Scientist: The target is a DUF4174 domain-containing protein from Roseibium, possibly just one domain of it: MIFTAAIRSGLAVVCASVSFAASAPLMASPSDAWAWKHRVVVVFAPHKRDASLTAQRTALAGTGAHIADRHMAVIEIVNGEAKTVMGTRLDVSASGMKKFLRKNDDRFEVFLLGKDTGVKLRSTTPVTGDDLFSLIDTMPMRRQEMTAGSGAKGS

The starting design is a 76-residue, three-helix minibinder: QSELEKLFNEFLSKKKLSKEDRELMEIIFQLIFFLQERYDKLVKEYEKNGKAPEKEIKKVEKALNFLYKRYFPGFV

Co-folded model of the target and the binder:
Amino acid sequence: MIFTAAIRSGLAVVCASVSFAASAPLMASPSDAWAWKHRVVVVFAPHKRDASLTAQRTALAGTGAHIADRHMAVIEIVNGEAKTVMGTRLDVSASGMKKFLRKNDDRFEVFLLGKDTGVKLRSTTPVTGDDLFSLIDTMPMRRQEMTAGSGAKGS
Amino acid sequence: QSELEKLFNEFLSKKKLSKEDRELMEIIFQLIFFLQERYDKLVKEYEKNGKAPEKEIKKVEKALNFLYKRYFPGFV
């Protein structure tokens, strides 16, 4: 069936098409920066010295390979600025992300966003790398990515 | 036999669905499958030719986002 083969091909190719969103100044939604390319961890904190922000950074320290393997990016939003701190740099604004996630305050909060832009995890306390990776590893698309990665090396 | 179809069937088998709800989910997955193929083709043509029907790509992407979030939230 043409549809079946195209979906497998489309999932793999879409995940690799990061440059497309970065070149589009006419983007209507911040999710254009990551939709169907990345999973995104968004970390909100009220200020640079927030204890939960420090704990979140520690929880993800040294996990860069695990982040990359799952097509992830990590964005910190602090003092009205958005900064990609791990993974592929995403061109998003703090105000755009606050609006997108309906974040009404500056208190510490962590979101995991899927490739469909949906919220997969939301926490008001730091989240371990293992919890993030375990959740992503339950996703059928993640399991297909691991299988296609083996097949993609052959193609 | 598609690996994606196997993963879809595994995903659905873990849910308690009526026959009618399962049939609906299968139809929605077929639509997702078609839209994913269309999205892939459009993105490949953009990457290859530098020419992008950006409105069409965004429409298909929004449809995929909606369908996955509504019907298959743990899939991606």

Where does it sit?

Colleague: Against the target's Trp36 and Asp116 loops, the stretch from Pro140 to Gln144, and the largely nonpolar N-terminal segment. All structures and outcomes here are computed, with no experimental confirmation.

Scientist: The first candidate combines E37K, V43I and Y68N. Binder Glu37 touches target Ala6, Val43 has no steady partner, and Tyr68 meets target Trp36 and Asp116. What happens?

Colleague: It ranks far lower than the start, our baseline, and cannot be placed reliably. Losing the aromatic ring beside Trp36 may matter, but no swap is isolated.

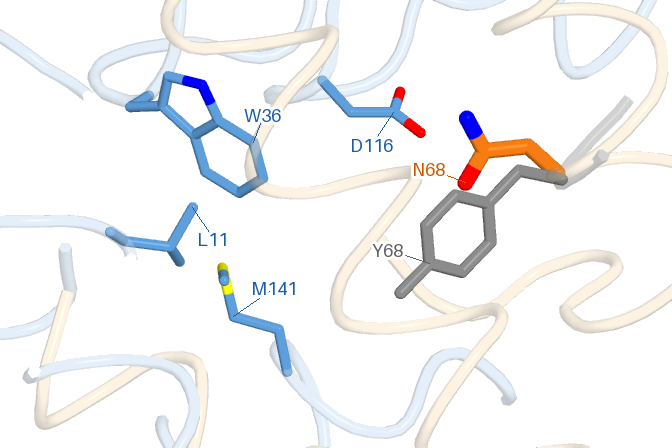
Y68N is shown with the old side chain gray, the new one orange, and target Leu11, Trp36, Asp116 and Met141 blue. Dashes in these pictures mark polar contacts in a single prediction; only those that persist from model to model count as bonds in the text.

Scientist: What about L7V, F33Y and E54N? Binder Leu7 touches target Pro140, Arg143 and Gln144; Phe33 meets target Phe3, Thr4 and Ile7; Glu54 has no steady contact.

Colleague: The predicted effect is neutral. The binder shifts, the shorter Val7 keeps only Pro140, and neither Tyr33 nor Asn54 engages steadily. The contacts don't explain why those losses are tolerated.

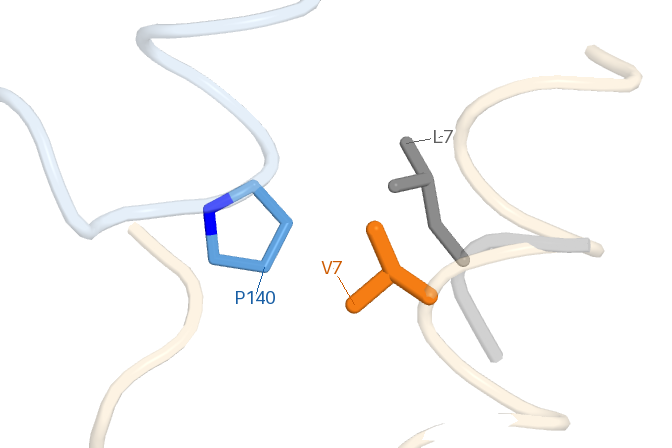
L7V appears beside target Pro140, with the old binder overlaid on the new pose.

Scientist: And E37D, D40E and E61L? Binder Glu37 and Asp40 touch target Ala6 and Gly10, respectively. Glu61, in helix 3, meets target Ala35 and Trp36, near the like-charged Asp32.

Colleague: These are predicted to weaken binding, and the placement becomes uncertain. Any relief of charge repulsion is apparently outweighed.

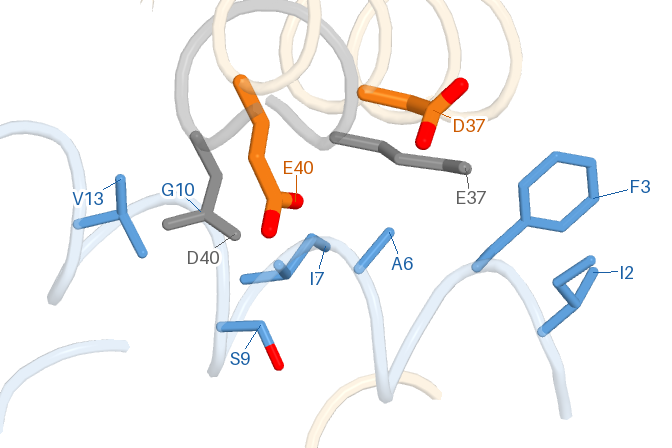
D40E and E37D are shown near target Ala6, Ile7 and Gly10.

Scientist: V76A changes the binder's terminal residue, which rests against target Trp36, Asp116 and Met141. How does it fare?

Colleague: It ranks lower, with no dependable binding arrangement. Alanine is probably too small to bridge those residues.

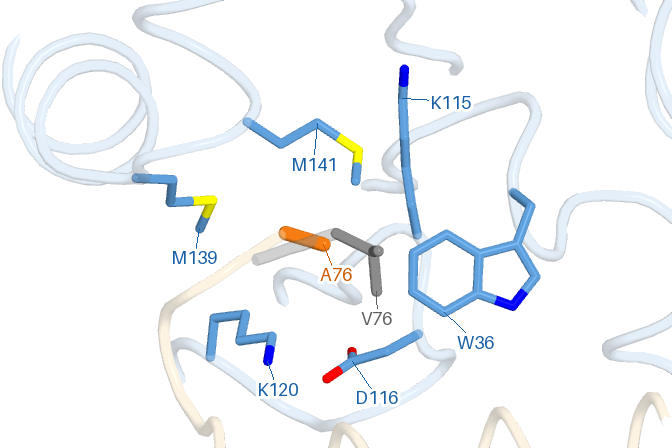
V76A is shown among target Trp36, Asp116 and Met141.

Scientist: What of L4I, E5Q and Y46F? Binder Leu4 touches target Ile7, Leu11 and Gln144, Glu5 hydrogen-bonds to target Thr4, and Tyr46 meets target Phe20.

Colleague: The ranking is essentially unchanged. In a shifted pose, Ile4 keeps only Gln144, Gln5 disengages, Phe46 grazes Phe20, and binder Glu61 leaves target Ala35. Those N-terminal target contacts may be dispensable.

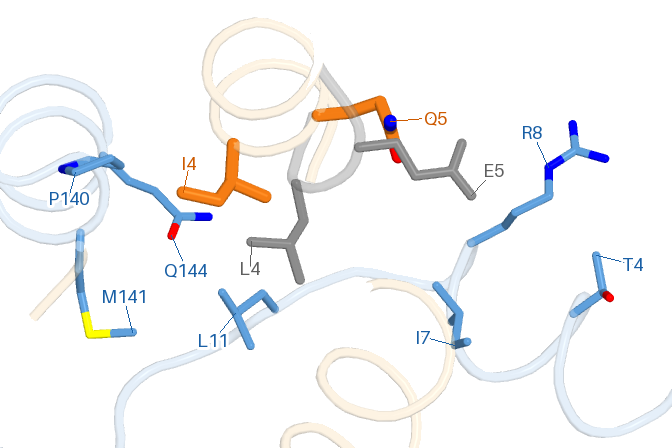
L4I and E5Q appear with target Thr4, Ile7, Leu11 and Gln144.

Scientist: Suppose E37K comes with Y39M, both in helix 2? Glu37 touches target Ala6, and Tyr39 lies against target Val14 and Trp36.

Colleague: The predicted effect is negative, and the docking is uncertain. Either the charge reversal or the lost ring could be responsible.

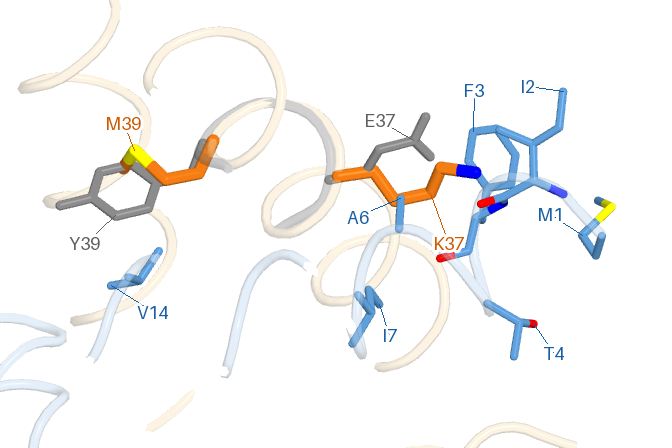
Y39M and E37K are overlaid on the earlier pose near target Ala6 and Val14.

Scientist: And F33I alone, replacing the ring against target Phe3, Thr4 and Ile7?

Colleague: It ranks lower. The binder moves, Ile33 finds no steady partner, and Glu61 loses target Ala35. Similar losses were tolerated earlier, so contacts alone don't explain this.

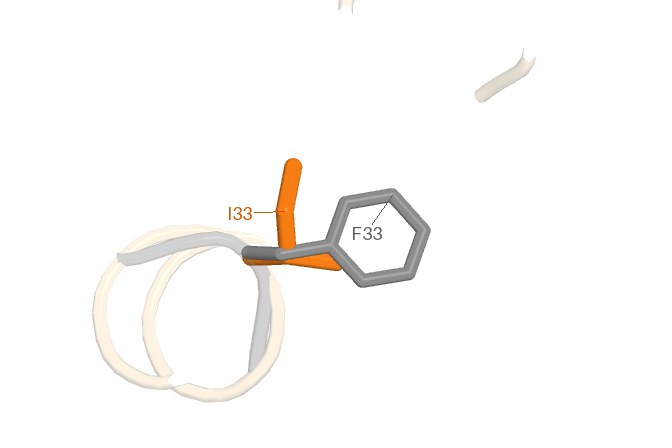
F33I is shown with the old binder overlaid on the new pose and no target residue close enough to draw.

Scientist: E47L replaces a helix 2 glutamate that hydrogen-bonds to target Ser17. What follows?

Colleague: It is predicted to weaken binding greatly, leaving no reliable placement. Leucine's side chain cannot form that bond, which may explain the drop.

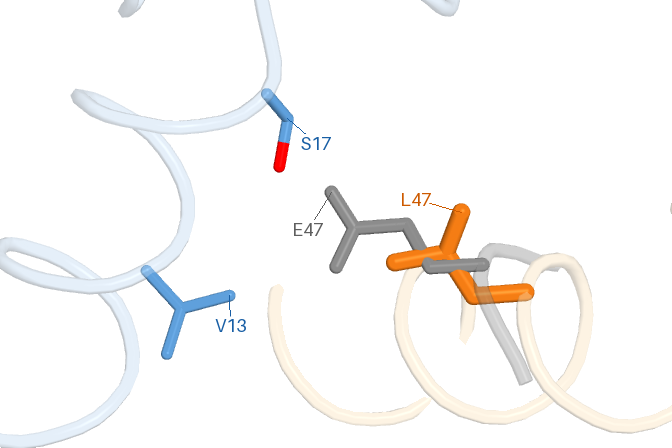
E47L is overlaid on the earlier pose beside target Val13 and Ser17.

Scientist: How about F75E and V76L in the binder's tail? Phe75 touches target Pro140 and shares a backbone hydrogen bond with target Met141; Val76 bridges target Trp36, Asp116 and Met141.

Colleague: The predicted effect is strongly negative, with the pose unresolved. A carboxylate probably suits the nonpolar proline poorly, though the larger leucine could also crowd its neighbours.

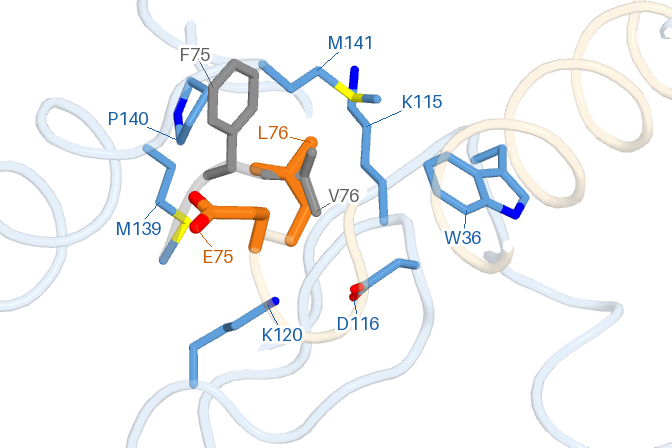
V76L and F75E appear with target Trp36, Asp116, Pro140 and Met141.

Scientist: Take F11Y, L31F and I32L. Binder Phe11 touches target Pro140, Leu31 has no steady partner, and Ile32 grazes target Ile7.

Colleague: This candidate ranks higher and becomes the baseline. Tyr11 keeps Pro140 in a shifted pose, Phe31 reaches target Leu11, Leu32 disengages, and binder Gln36 gains target Trp36. Added packing may help, but no single swap can take credit.

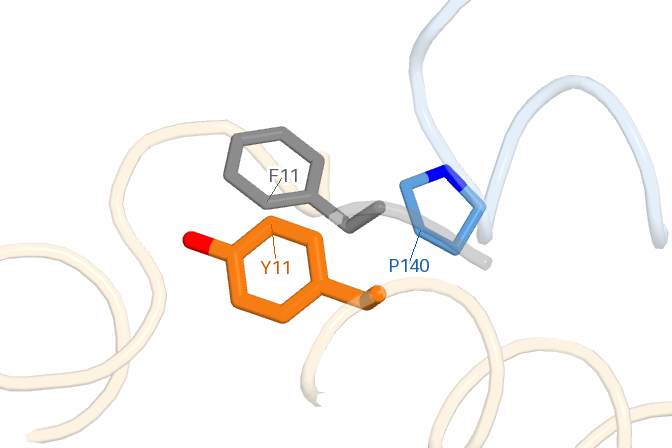
F11Y is shown beside target Pro140.

Scientist: From there, what do F33L and L64M do? Binder Phe33 now lacks steady contact, while Leu64 touches target Trp36.

Colleague: They are predicted to strengthen binding, and both carry forward. Met64 keeps Trp36, and Leu33 stays unengaged. As the binder shifts, its Leu4 gains a backbone hydrogen bond to target Gln144, its Pro73 loses one to target Lys120, and its Gln36 and Tyr39 leave Trp36. Flexible methionine may fit the indole ring better.

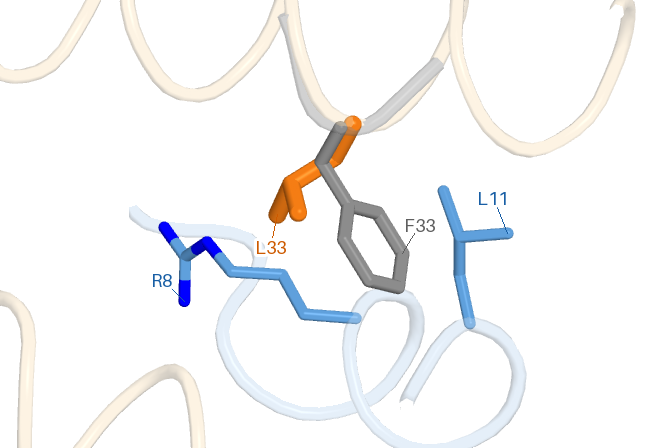
F33L appears near target Arg8 and Leu11, with the old binder overlaid on the new pose.

Scientist: And Q36L with Y68N? Binder Gln36 now touches target Leu11, and Tyr68 meets target Trp36 and Asp116.

Colleague: That ranks far lower. Both new residues touch Trp36, and Asn68 hydrogen-bonds to Asp116. The pose changes, however, and binder Leu4, Glu54 and Val76 lose hydrogen bonds while Pro73 regains one. Both candidates containing Y68N fall sharply, suggesting that a small amide cannot replace the broad ring, although neither isolates it.

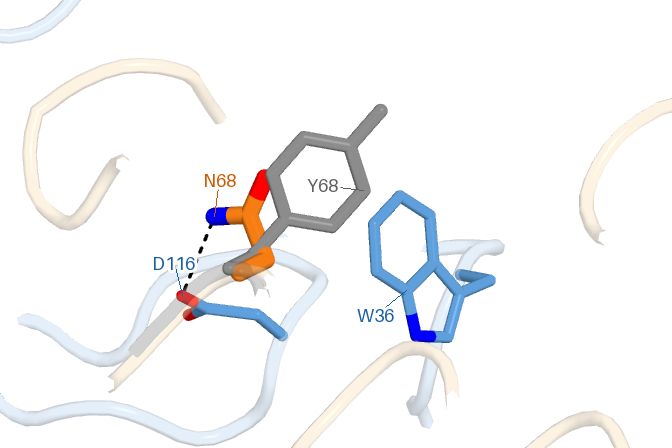
Y68N appears beside target Trp36 and Asp116, with the old binder overlaid on the new pose.

Scientist: N65S changes a helix 3 asparagine that hydrogen-bonds to target Trp36 and touches target Asp116. What is its effect?

Colleague: The predicted effect is positive, making this the baseline. Ser65 keeps both contacts and adds a hydrogen bond to Asp116's backbone. The binder resettles, losing hydrogen bonds from Leu4 and Glu54, while its Glu61 gains a backbone hydrogen bond with Trp36 and moves away from target Asp32. The smaller polar side chain probably fits more closely between the target's loops.

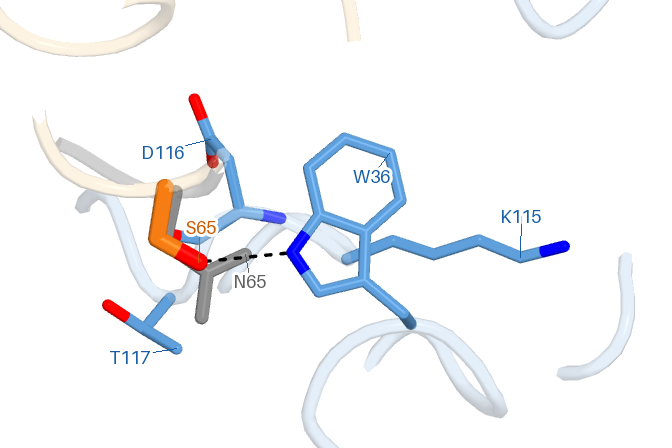
N65S appears near target Trp36 and Asp116, with the old binder overlaid on the new pose.

Scientist: What about L4M and F75Y? Binder Leu4 now touches target Met141 and Gln144; Phe75 still engages target Pro140 and Met141.

Colleague: Predicted binding is about the same, so the baseline stays. With a shift, Met4 keeps only Gln144, Tyr75 preserves both contacts, and binder Tyr68 regains target Asp116. Retaining a ring at position 75 may be enough.

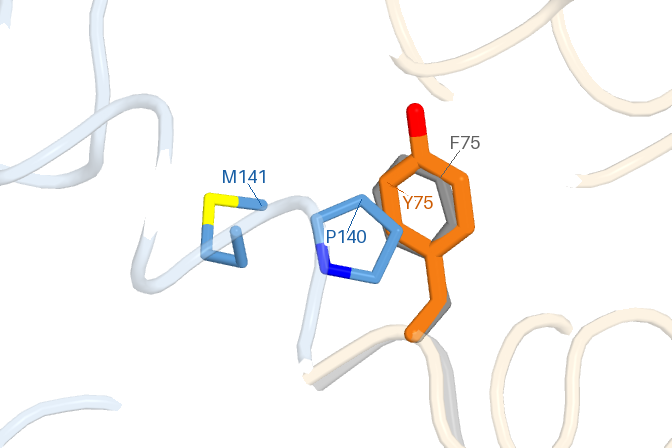
F75Y appears beside target Pro140 and Met141, with the old binder overlaid on the new pose.

Scientist: And K59F with M64L? In helix 3, Lys59 has no steady partner and Met64 touches target Trp36.

Colleague: The pair ranks lower, although Phe59 reaches target Val18 and Ala21 and Leu64 keeps Trp36. This fits a preference for methionine at 64, but losing the lysine could also matter.

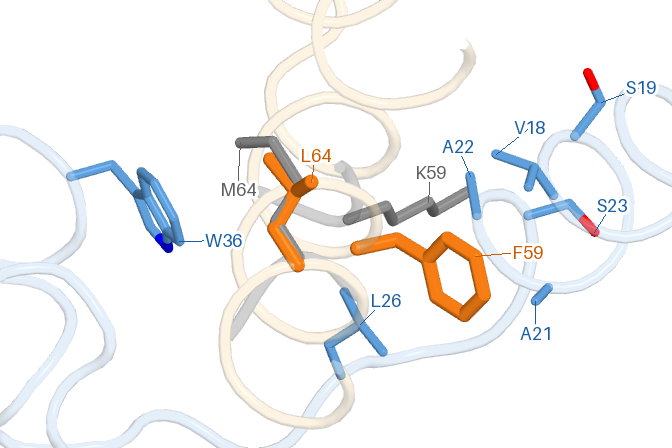
K59F and M64L are shown with target Val18, Ala21 and Trp36.

Scientist: How do F31L, Q36K and S65N fare? Binder Phe31 now lacks steady contact, Gln36 brushes target Trp36 and Met141, and Ser65 bonds to target Trp36 and Asp116.

Colleague: They are predicted to weaken binding. Leu31 grazes target Ile7 and Lys36 meets Trp36, but Asn65 lacks the bond to Asp116's backbone. Binder Glu61 shifts off Trp36 and back toward target Asp32. Undoing the serine swap plausibly contributes.

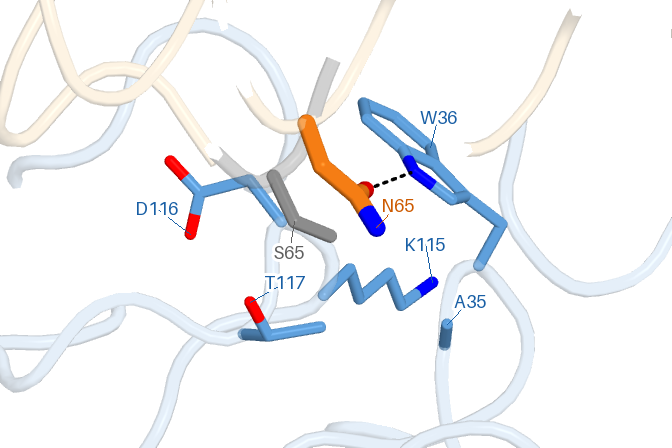
S65N is shown near target Ala35, Trp36 and Asp116.

Scientist: Which design is best overall?

Colleague: The one carrying F11Y, L31F, I32L, F33L, L64M and N65S, which ranks far higher than the start and has a confidently predicted interface: QSELEKLFNEYLSKKKLSKEDRELMEIIFQFLLFLQERYDKLVKEYEKNGKAPEKEIKKVEKAMSFLYKRYFPGFV

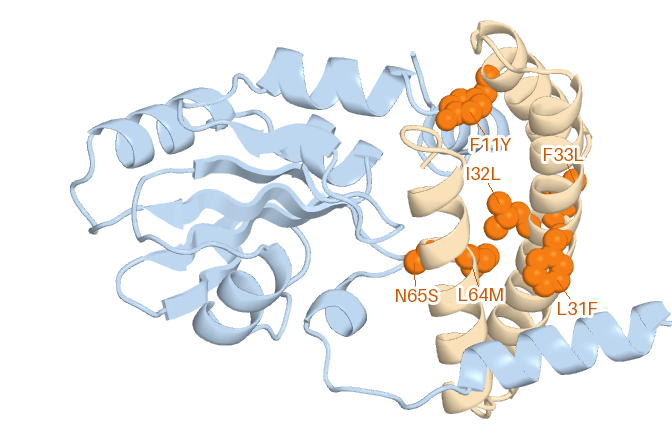
The final complex shows the target pale blue, the binder pale orange, and side chains that differ from the start as orange spheres.

Scientist: So what does this target want from a binder?

Colleague: The predictions favor surrounding target Trp36 with aromatic Tyr39 and Tyr68, flexible Met64 and nonpolar Val76. A small hydrogen-bonding serine at binder position 65 is the clearest single gain. Nearby, binder Glu61 forms a salt bridge with target Lys37, and binder Lys69 hydrogen-bonds to target Thr117.

Around target Pro140, they favor rings at binder positions 11 and 75, aliphatic side chains at 4 and 7, and acidic Glu10 opposite target Arg143.

They disfavor V76A, F33I and E47L, each tried alone on the starting design. Asparagine at 68, glutamate at 75 and replacements for binder Glu37 also look unfavorable, though that evidence comes only from combined swaps.